# An antibody Fv against an Enterococcus PTS sugar transporter

A glutamate on a β-strand is the most distinctive residue of this site, offering an antibody both a charged side chain and backbone groups to pair with. It belongs to a PTS sugar transporter from Enterococcus, possibly represented here by a single domain. Nothing was tested at the bench, so all the structures and binding changes described are model predictions.

Target sequence: MCSILLVCAGGFSTSMLLQKMQKAADEQGVRVQIEACGTGDVSYFKHYNILLLAPQTAHLEEALKEQYHMPILLIDGLDYGSLAGAAVLKKALEKYSE

Starting Fv: VH: EVQLVESGGGLIQPGGSLRLSCAASGLTISNYKMSWVRQAPGKGLEWVSVILLSGRTIYADSVKGRFTISRDNSKNTLYLQMNSLRAEDTAVYYCARLSRGDDSWGQGTLVTVSS VL: DIQMTQSPSSLSASVGDRVTITCQASQDIEIVLNWYQQKPGKAPKLLIYDASKLQTGVPSRFSGSGSGTDFTFTISSLQPEDIATYYCQQGYTFKSTFGQGTRLEIK

Residues are numbered sequentially along each chain, not by an antibody numbering scheme.

In the starting model, heavy-chain Leu52, Leu53 and Ser54 of CDR-H2 lay along the target's strand from that glutamate, Glu35, to Cys37. Heavy-chain Asn31 met the target's Gly10–Phe12 loop, and heavy-chain Arg100 hydrogen-bonded to target Ser43. Light-chain Phe94 rested on the target's helical Tyr44 and Phe45, while light-chain Glu30 formed a salt bridge with target Lys46.

Each variant was built on the running best, initially this design, and compared with it.

## The rim and the aromatic patch

The first substitution was light-chain Thr93Gln in CDR-L3, where threonine only grazed target Tyr44. With it in place, predicted binding fell. The model could not place the complex reliably, so contacts offered no explanation, though the compact, branched threonine may have helped shape the loop.

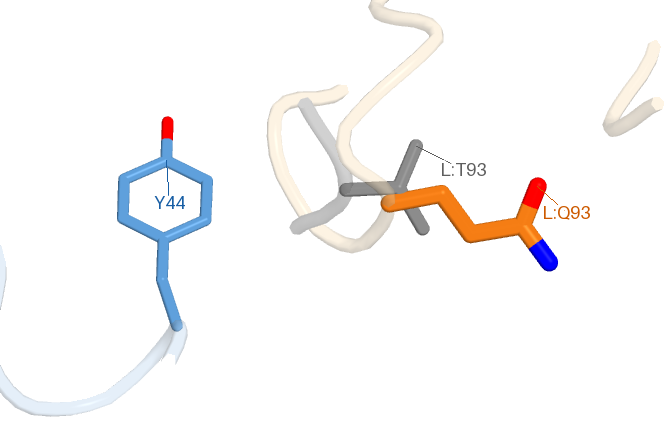
Light-chain Thr93Gln beside target Tyr44 on the earlier pose, with the old side chain gray, the new one orange and target residues blue. Here and below, any dashes link polar atoms that lie close in one sampled model; the text goes by what most predictions agree on, which may be fewer bonds.

Heavy-chain Ser30Asp changed a CDR-H1 residue that had no lasting contact with the target. This variant was also predicted to bind worse, and its docking was uncertain. The cause was unclear, but a position without contacts was evidently not free to take any side chain.

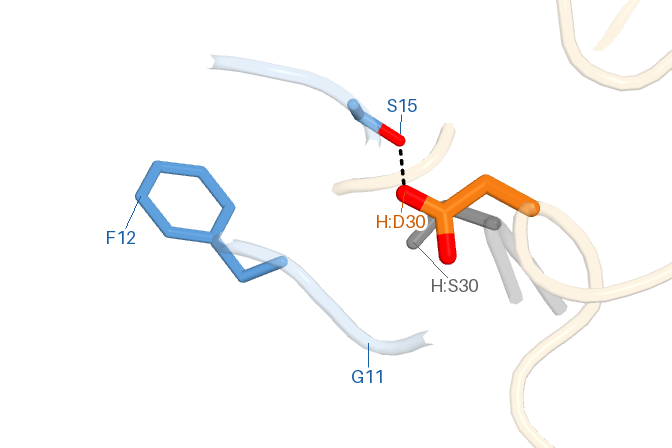
Heavy-chain Ser30Asp with target Gly11, Phe12 and Ser15.

Heavy-chain Leu52Phe/light-chain Phe94Arg replaced the leucine against target Glu35 and the ring against target Tyr44 and Phe45. Following these substitutions, the Fv was expected to bind far more weakly, and no dependable pose emerged. Putting a charge against an aromatic patch could have been costly, but so could the added bulk in CDR-H2.

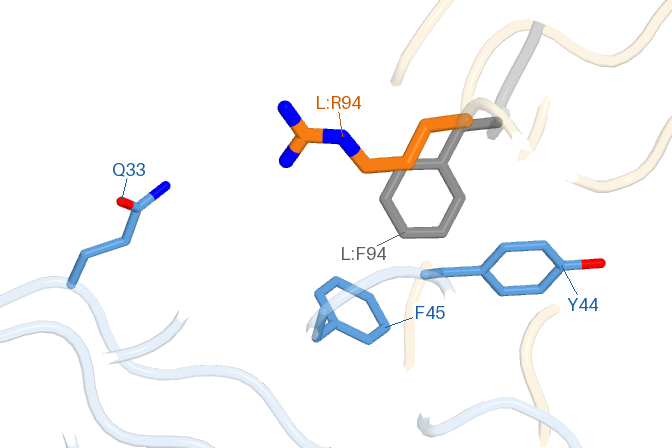
Light-chain Phe94Arg with target Gln33, Tyr44 and Phe45.

## The strand edge and the neighboring loops

Next came heavy-chain Leu53Ile/light-chain Val32Asn. The leucine had covered target Ala36 and Cys37 and made a backbone hydrogen bond to Glu35, whereas the CDR-L1 valine had no steady partner. With both in place, predicted binding rose sharply, and this became the running best.

Heavy-chain Ile53 kept the backbone bond and the Ala36 contact, light-chain Asn32 brushed target Ser43 and Lys46, and heavy-chain Arg100 settled against target Gly40. β-branched isoleucine favors an extended backbone, and asparagine suits polar neighbors, so either or both could have helped.

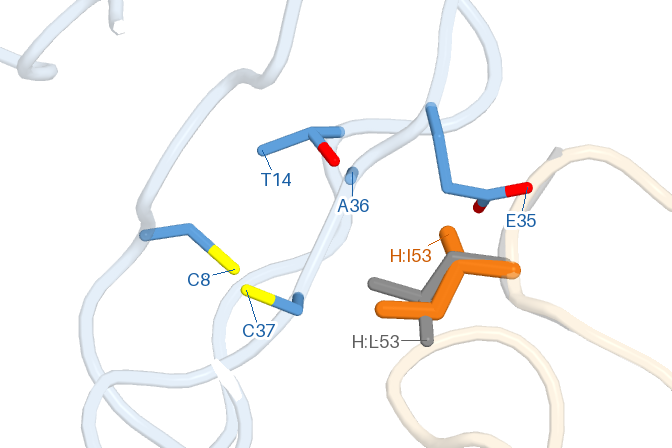
Heavy-chain Leu53Ile with target Glu35, Ala36 and Cys37.

Heavy-chain Arg100Lys altered the CDR-H3 residue that lay on target Gly40 and hydrogen-bonded to Ser43. The variant was predicted to bind better and was carried forward. Lysine preserved both interactions, and heavy-chain Ser54 now touched target Leu18. The slimmer cation may have fitted more easily, although such similar contacts explained little.

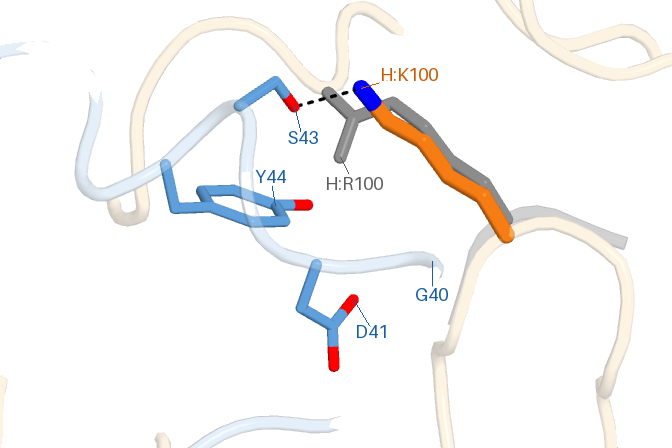
Heavy-chain Arg100Lys with target Gly40, Asp41, Ser43 and Tyr44.

Heavy-chain Asn31Arg/light-chain Thr93Trp enlarged two residues, one lying against target Gly11 and the other just reaching target Tyr44. Following this change, modelled binding was far weaker, with no trustworthy placement of the Fv. Crowding at either position was plausible, but the two effects could not be separated.

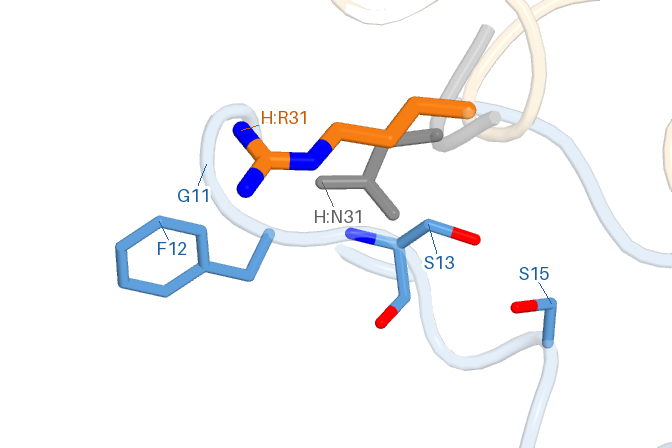
Heavy-chain Asn31Arg with target Gly11, Phe12, Ser13 and Ser15.

## Around the target's Glu35 and glycine loop

Heavy-chain Ser54Asp replaced a serine that touched target Leu18 and hydrogen-bonded to Glu35 through both backbone and side chain. With aspartate there, predicted binding fell steeply.

The backbone bond survived, but the pose shifted, with the aspartate contacting target Gln33 and Tyr48 while sitting close to the like charge of Glu35. Heavy-chain Asn31, Leu52 and Arg56 all lost contacts. The likely problem was swapping a hydrogen-bond donor for a group that repels the glutamate.

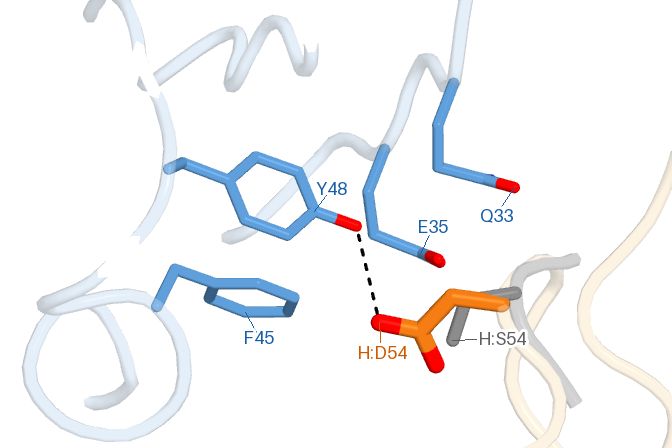
Heavy-chain Ser54Asp with target Gln33, Glu35, Phe45 and Tyr48, the old binder laid onto the new pose.

Heavy-chain Asn31Ser/Arg56Gly shortened the residue on target Gly11 and removed a CDR-H2 side chain that hydrogen-bonded to target Tyr48. The variant was computed to bind far worse.

In a shifted pose, the serine only skimmed target Gln19 and the glycine held nothing. Contacts with target Leu18, Gly40 and Ser43 also dropped away. Losing the arginine's reach, or loosening the loop with glycine, might have unsettled the interface, though the serine could have contributed.

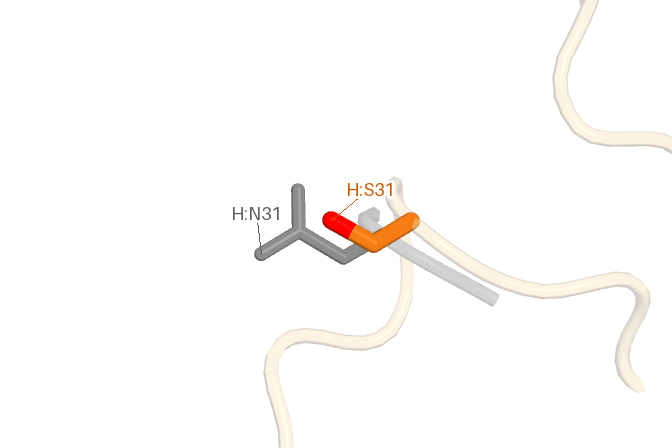
Heavy-chain Asn31Ser, the old binder laid onto the new pose, with no target residue near enough to draw.

Heavy-chain Asn31Ala/Ile53Leu changed the Gly11 contact again and restored leucine where isoleucine had been touching target Ser15 and Ala36 and bonding to Glu35. Following these substitutions, the Fv was predicted to bind more weakly.

Alanine lay on target Gly10 and Gly11. Leucine returned to target Ala36 and Cys37, this time without the backbone bond, and heavy-chain Leu52 lost its contact with target Phe45. This was consistent with isoleucine seating CDR-H2 better, without clearing the alanine.

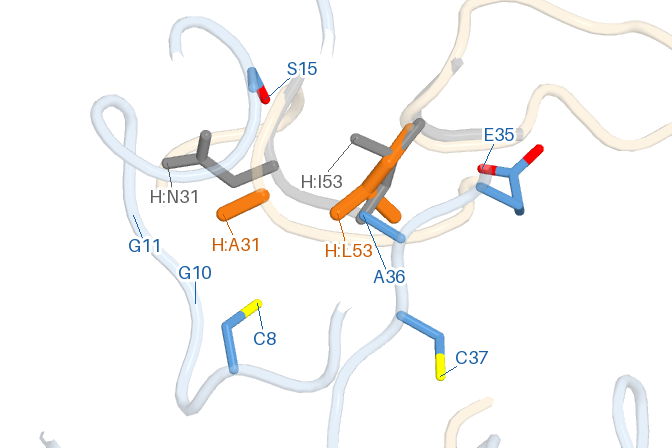
Heavy-chain Asn31Ala/Ile53Leu with target Gly10, Gly11, Ser15, Glu35, Ala36 and Cys37.

Heavy-chain Ser54Gly/light-chain Tyr92Phe removed two hydroxyls, from the serine bonded to target Glu35 and from a CDR-L3 tyrosine resting on target Lys46. With both gone, predicted binding fell a long way, and the pose was too uncertain to read. Glycine cannot supply a side-chain bond to Glu35, which made it a suspect, but neither change was tested alone.

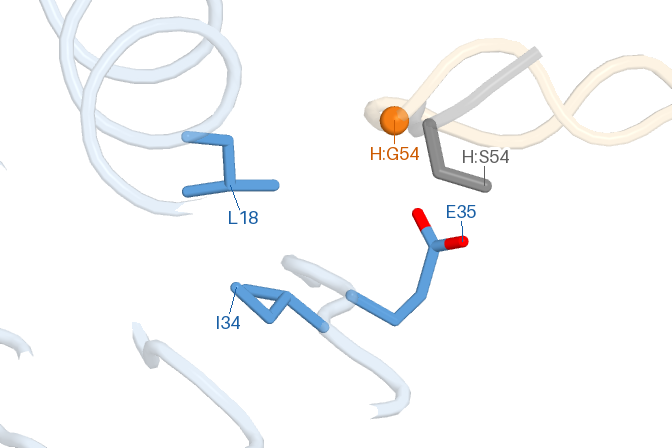
Heavy-chain Ser54Gly with target Leu18, Ile34 and Glu35.

Heavy-chain Leu52Phe was then tried by itself, at a leucine now nestled against target Glu35 and Phe45. This variant was predicted to bind far worse.

The ring kept both partners, and heavy-chain Asn31 gained target Gly10. However, heavy-chain Ser54 lost target Leu18, and heavy-chain Arg56 lost its bond to target Tyr48. The larger residue probably displaced its CDR-H2 neighbors, and it may also have accounted for some of the earlier loss alongside light-chain Phe94Arg.

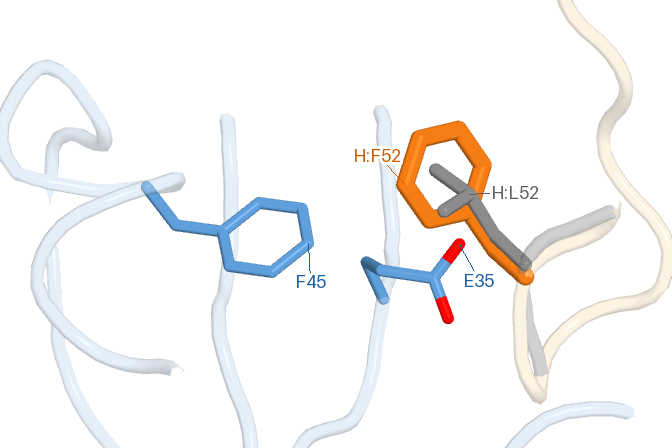
Heavy-chain Leu52Phe with target Glu35 and Phe45.

## The heavy-chain loops across the center of the site

Heavy-chain Lys33Trp replaced a CDR-H1 lysine that formed a salt bridge with target Asp41 and leaned on Tyr44. Following this substitution, computed binding was weaker. Tryptophan touched target Cys37 instead, while contacts elsewhere with target Gly11, Phase45 and Lys46 disappeared. The indole may have been too large to let the surrounding loops close in.

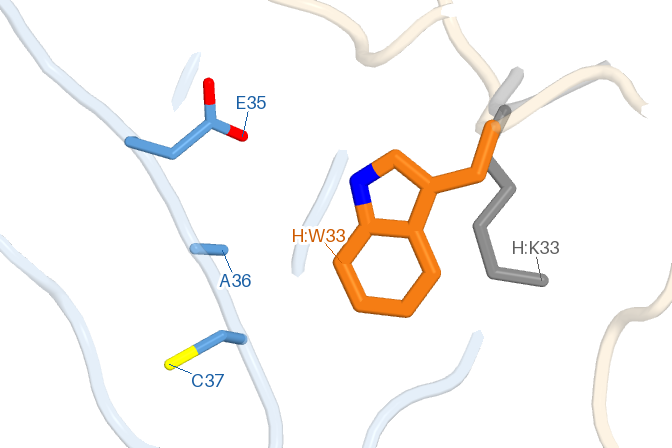
Heavy-chain Lys33Trp with target Glu35, Ala36 and Cys37, the old binder laid onto the new pose.

Heavy-chain Ile53Val/Arg56Leu trimmed the residue on target Ser15 and Ala36 and replaced the hydrogen-bond partner of target Tyr48. With this pair in place, predicted binding fell.

Valine reproduced the isoleucine's contacts, including the backbone bond, but leucine found no stable partner. The pose shifted, giving up contacts with target Gly11 and Lys46. That pointed tentatively to the missing arginine.

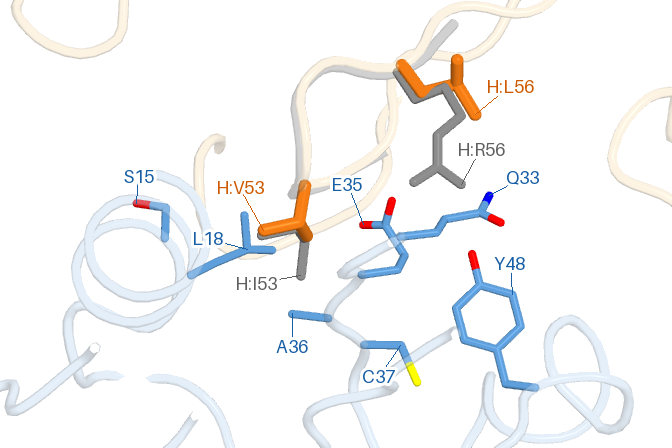
Heavy-chain Ile53Val/Arg56Leu with target Ser15, Gln33, Glu35, Ala36 and Tyr48.

Heavy-chain Arg56Gln/Lys100Arg changed the Tyr48 partner again and put arginine back where lysine held target Gly40 and Ser43. The variant was expected to bind far worse.

The Fv docked differently, with glutamine grazing target Tyr44 and Phe45 and arginine lying on target Gly10 and Gly11. Arginine at heavy-chain position 100 had previously been compatible with the original site, so losing heavy-chain Arg56 may have driven the move.

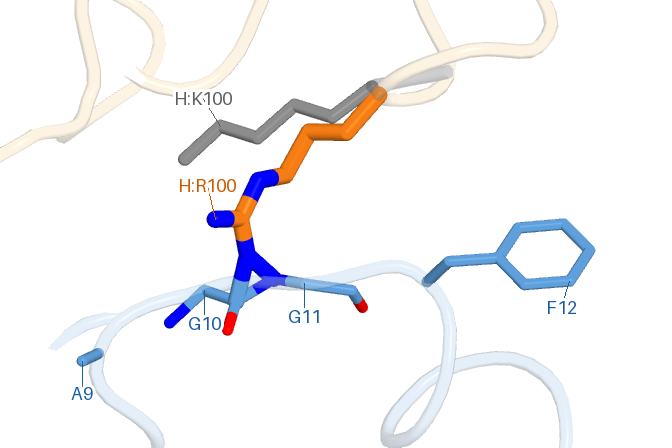
Heavy-chain Lys100Arg with target Ala9, Gly10, Gly11 and Phe12, the old binder laid onto the new pose.

Heavy-chain Ile53Arg put a long cation in place of the isoleucine on target Ser15 and Ala36. Following this change, the Fv was predicted to bind more weakly.

Arginine retained the backbone bond to target Glu35, lay against Leu18 and Glu35, and hydrogen-bonded to Gln22 and the Ile34 backbone. These contacts came in a different pose, and apparently did not make up for the fit of a compact hydrophobic residue.

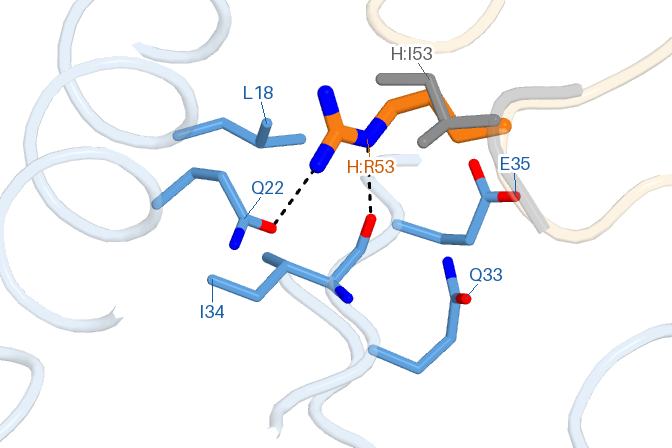
Heavy-chain Ile53Arg with target Leu18, Gln22, Gln33, Ile34 and Glu35, the old binder laid onto the new pose.

Heavy-chain Lys33Leu returned to the lysine paired with target Asp41 and resting on Tyr44. With leucine in place, predicted binding rose, making this the running best.

Leucine fitted against target Cys37, Asp41 and Phe45. Heavy-chain Lys100 gained a backbone-to-backbone bond with target Gly40, and the backbone of light-chain Gly91 bonded to target Ser43 as light-chain Asn32 let go of it. A salt bridge must repay the cost of stripping water from its charges, and a medium-sized hydrophobe seemingly suited this space better than either lysine or tryptophan.

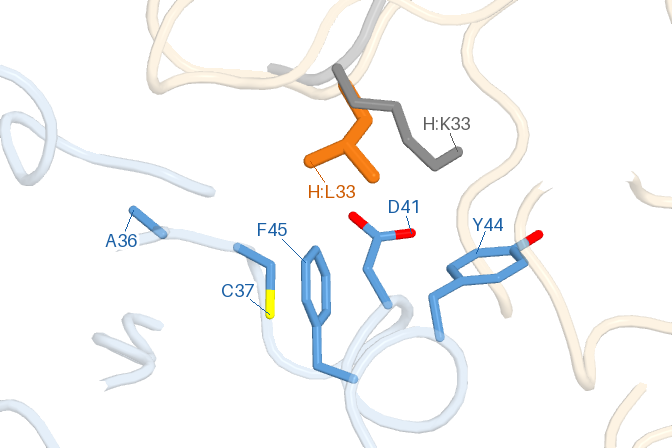
Heavy-chain Lys33Leu with target Ala36, Cys37, Asp41, Tyr44 and Phe45.

Heavy-chain Asn31Ser was tried alone, where asparagine now touched target Gly11 and hydrogen-bonded to Ser15. The variant was predicted to bind about equally, and asparagine was retained. Serine kept the Gly11 contact without the hydrogen bond, suggesting that bond added little. This also cast suspicion on heavy-chain Arg56Gly in the earlier pairing, although the background had since changed.

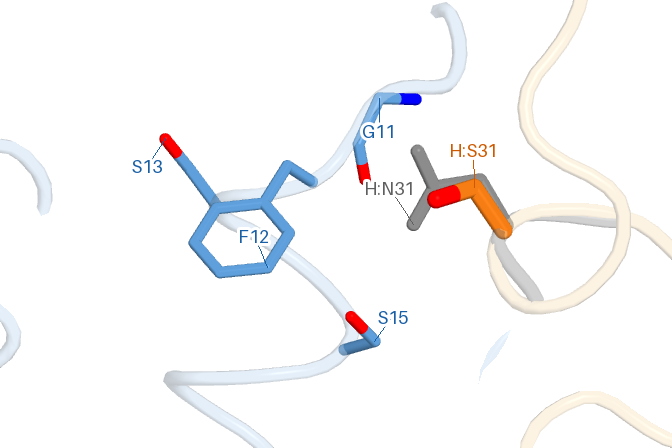
Heavy-chain Asn31Ser with target Gly11, Phe12, Ser13 and Ser15.

## The assembled interface

The best design overall carried heavy-chain Lys33Leu/Leu53Ile/Arg100Lys and light-chain Val32Asn. It had a confidently modelled interface and was predicted to bind far better than the starting Fv.

Final Fv: VH: EVQLVESGGGLIQPGGSLRLSCAASGLTISNYLMSWVRQAPGKGLEWVSVILISGRTIYADSVKGRFTISRDNSKNTLYLQMNSLRAEDTAVYYCARLSKGDDSWGQGTLVTVSS VL: DIQMTQSPSSLSASVGDRVTITCQASQDIEINLNWYQQKPGKAPKLLIYDASKLQTGVPSRFSGSGSGTDFTFTISSLQPEDIATYYCQQGYTFKSTFGQGTRLEIK

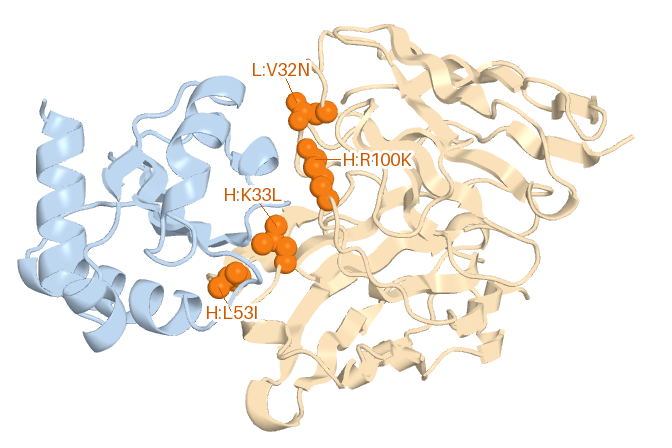
The whole final complex, with the target pale blue, the Fv pale orange and side chains that differ from the start as orange spheres.

At the target's Glu35 strand, the predictions favored backbone hydrogen bonds from heavy-chain positions 53 and 54, with isoleucine at 53 and a small hydrogen-bond donor, serine, at 54. They also favored heavy-chain Arg56, which ended up against target Gln33 and salt-bridged to Glu35, although it was only ever replaced in combinations.

Around target Cys37 and Phase45, medium-sized hydrophobes were preferred, namely leucine at heavy-chain positions 33 and 52. Target Gly40 and Ser43 favored lysine at heavy-chain 100, while the glycine loop accepted asparagine or serine at heavy-chain 31. Light-chain Phe94 on target Tyr44 and Phe45, and light-chain Glu30 and Tyr92 on target Lys46, completed the interface, though their individual value was not isolated.

The predictions argued against negative charge at heavy-chain 30 or 54, bulky aromatics at heavy-chain 33 or 52, arginine at heavy-chain 53 and longer side chains at light-chain 93. Overall, they favored compact side chains that filled the available space while leaving the neighboring loops seated.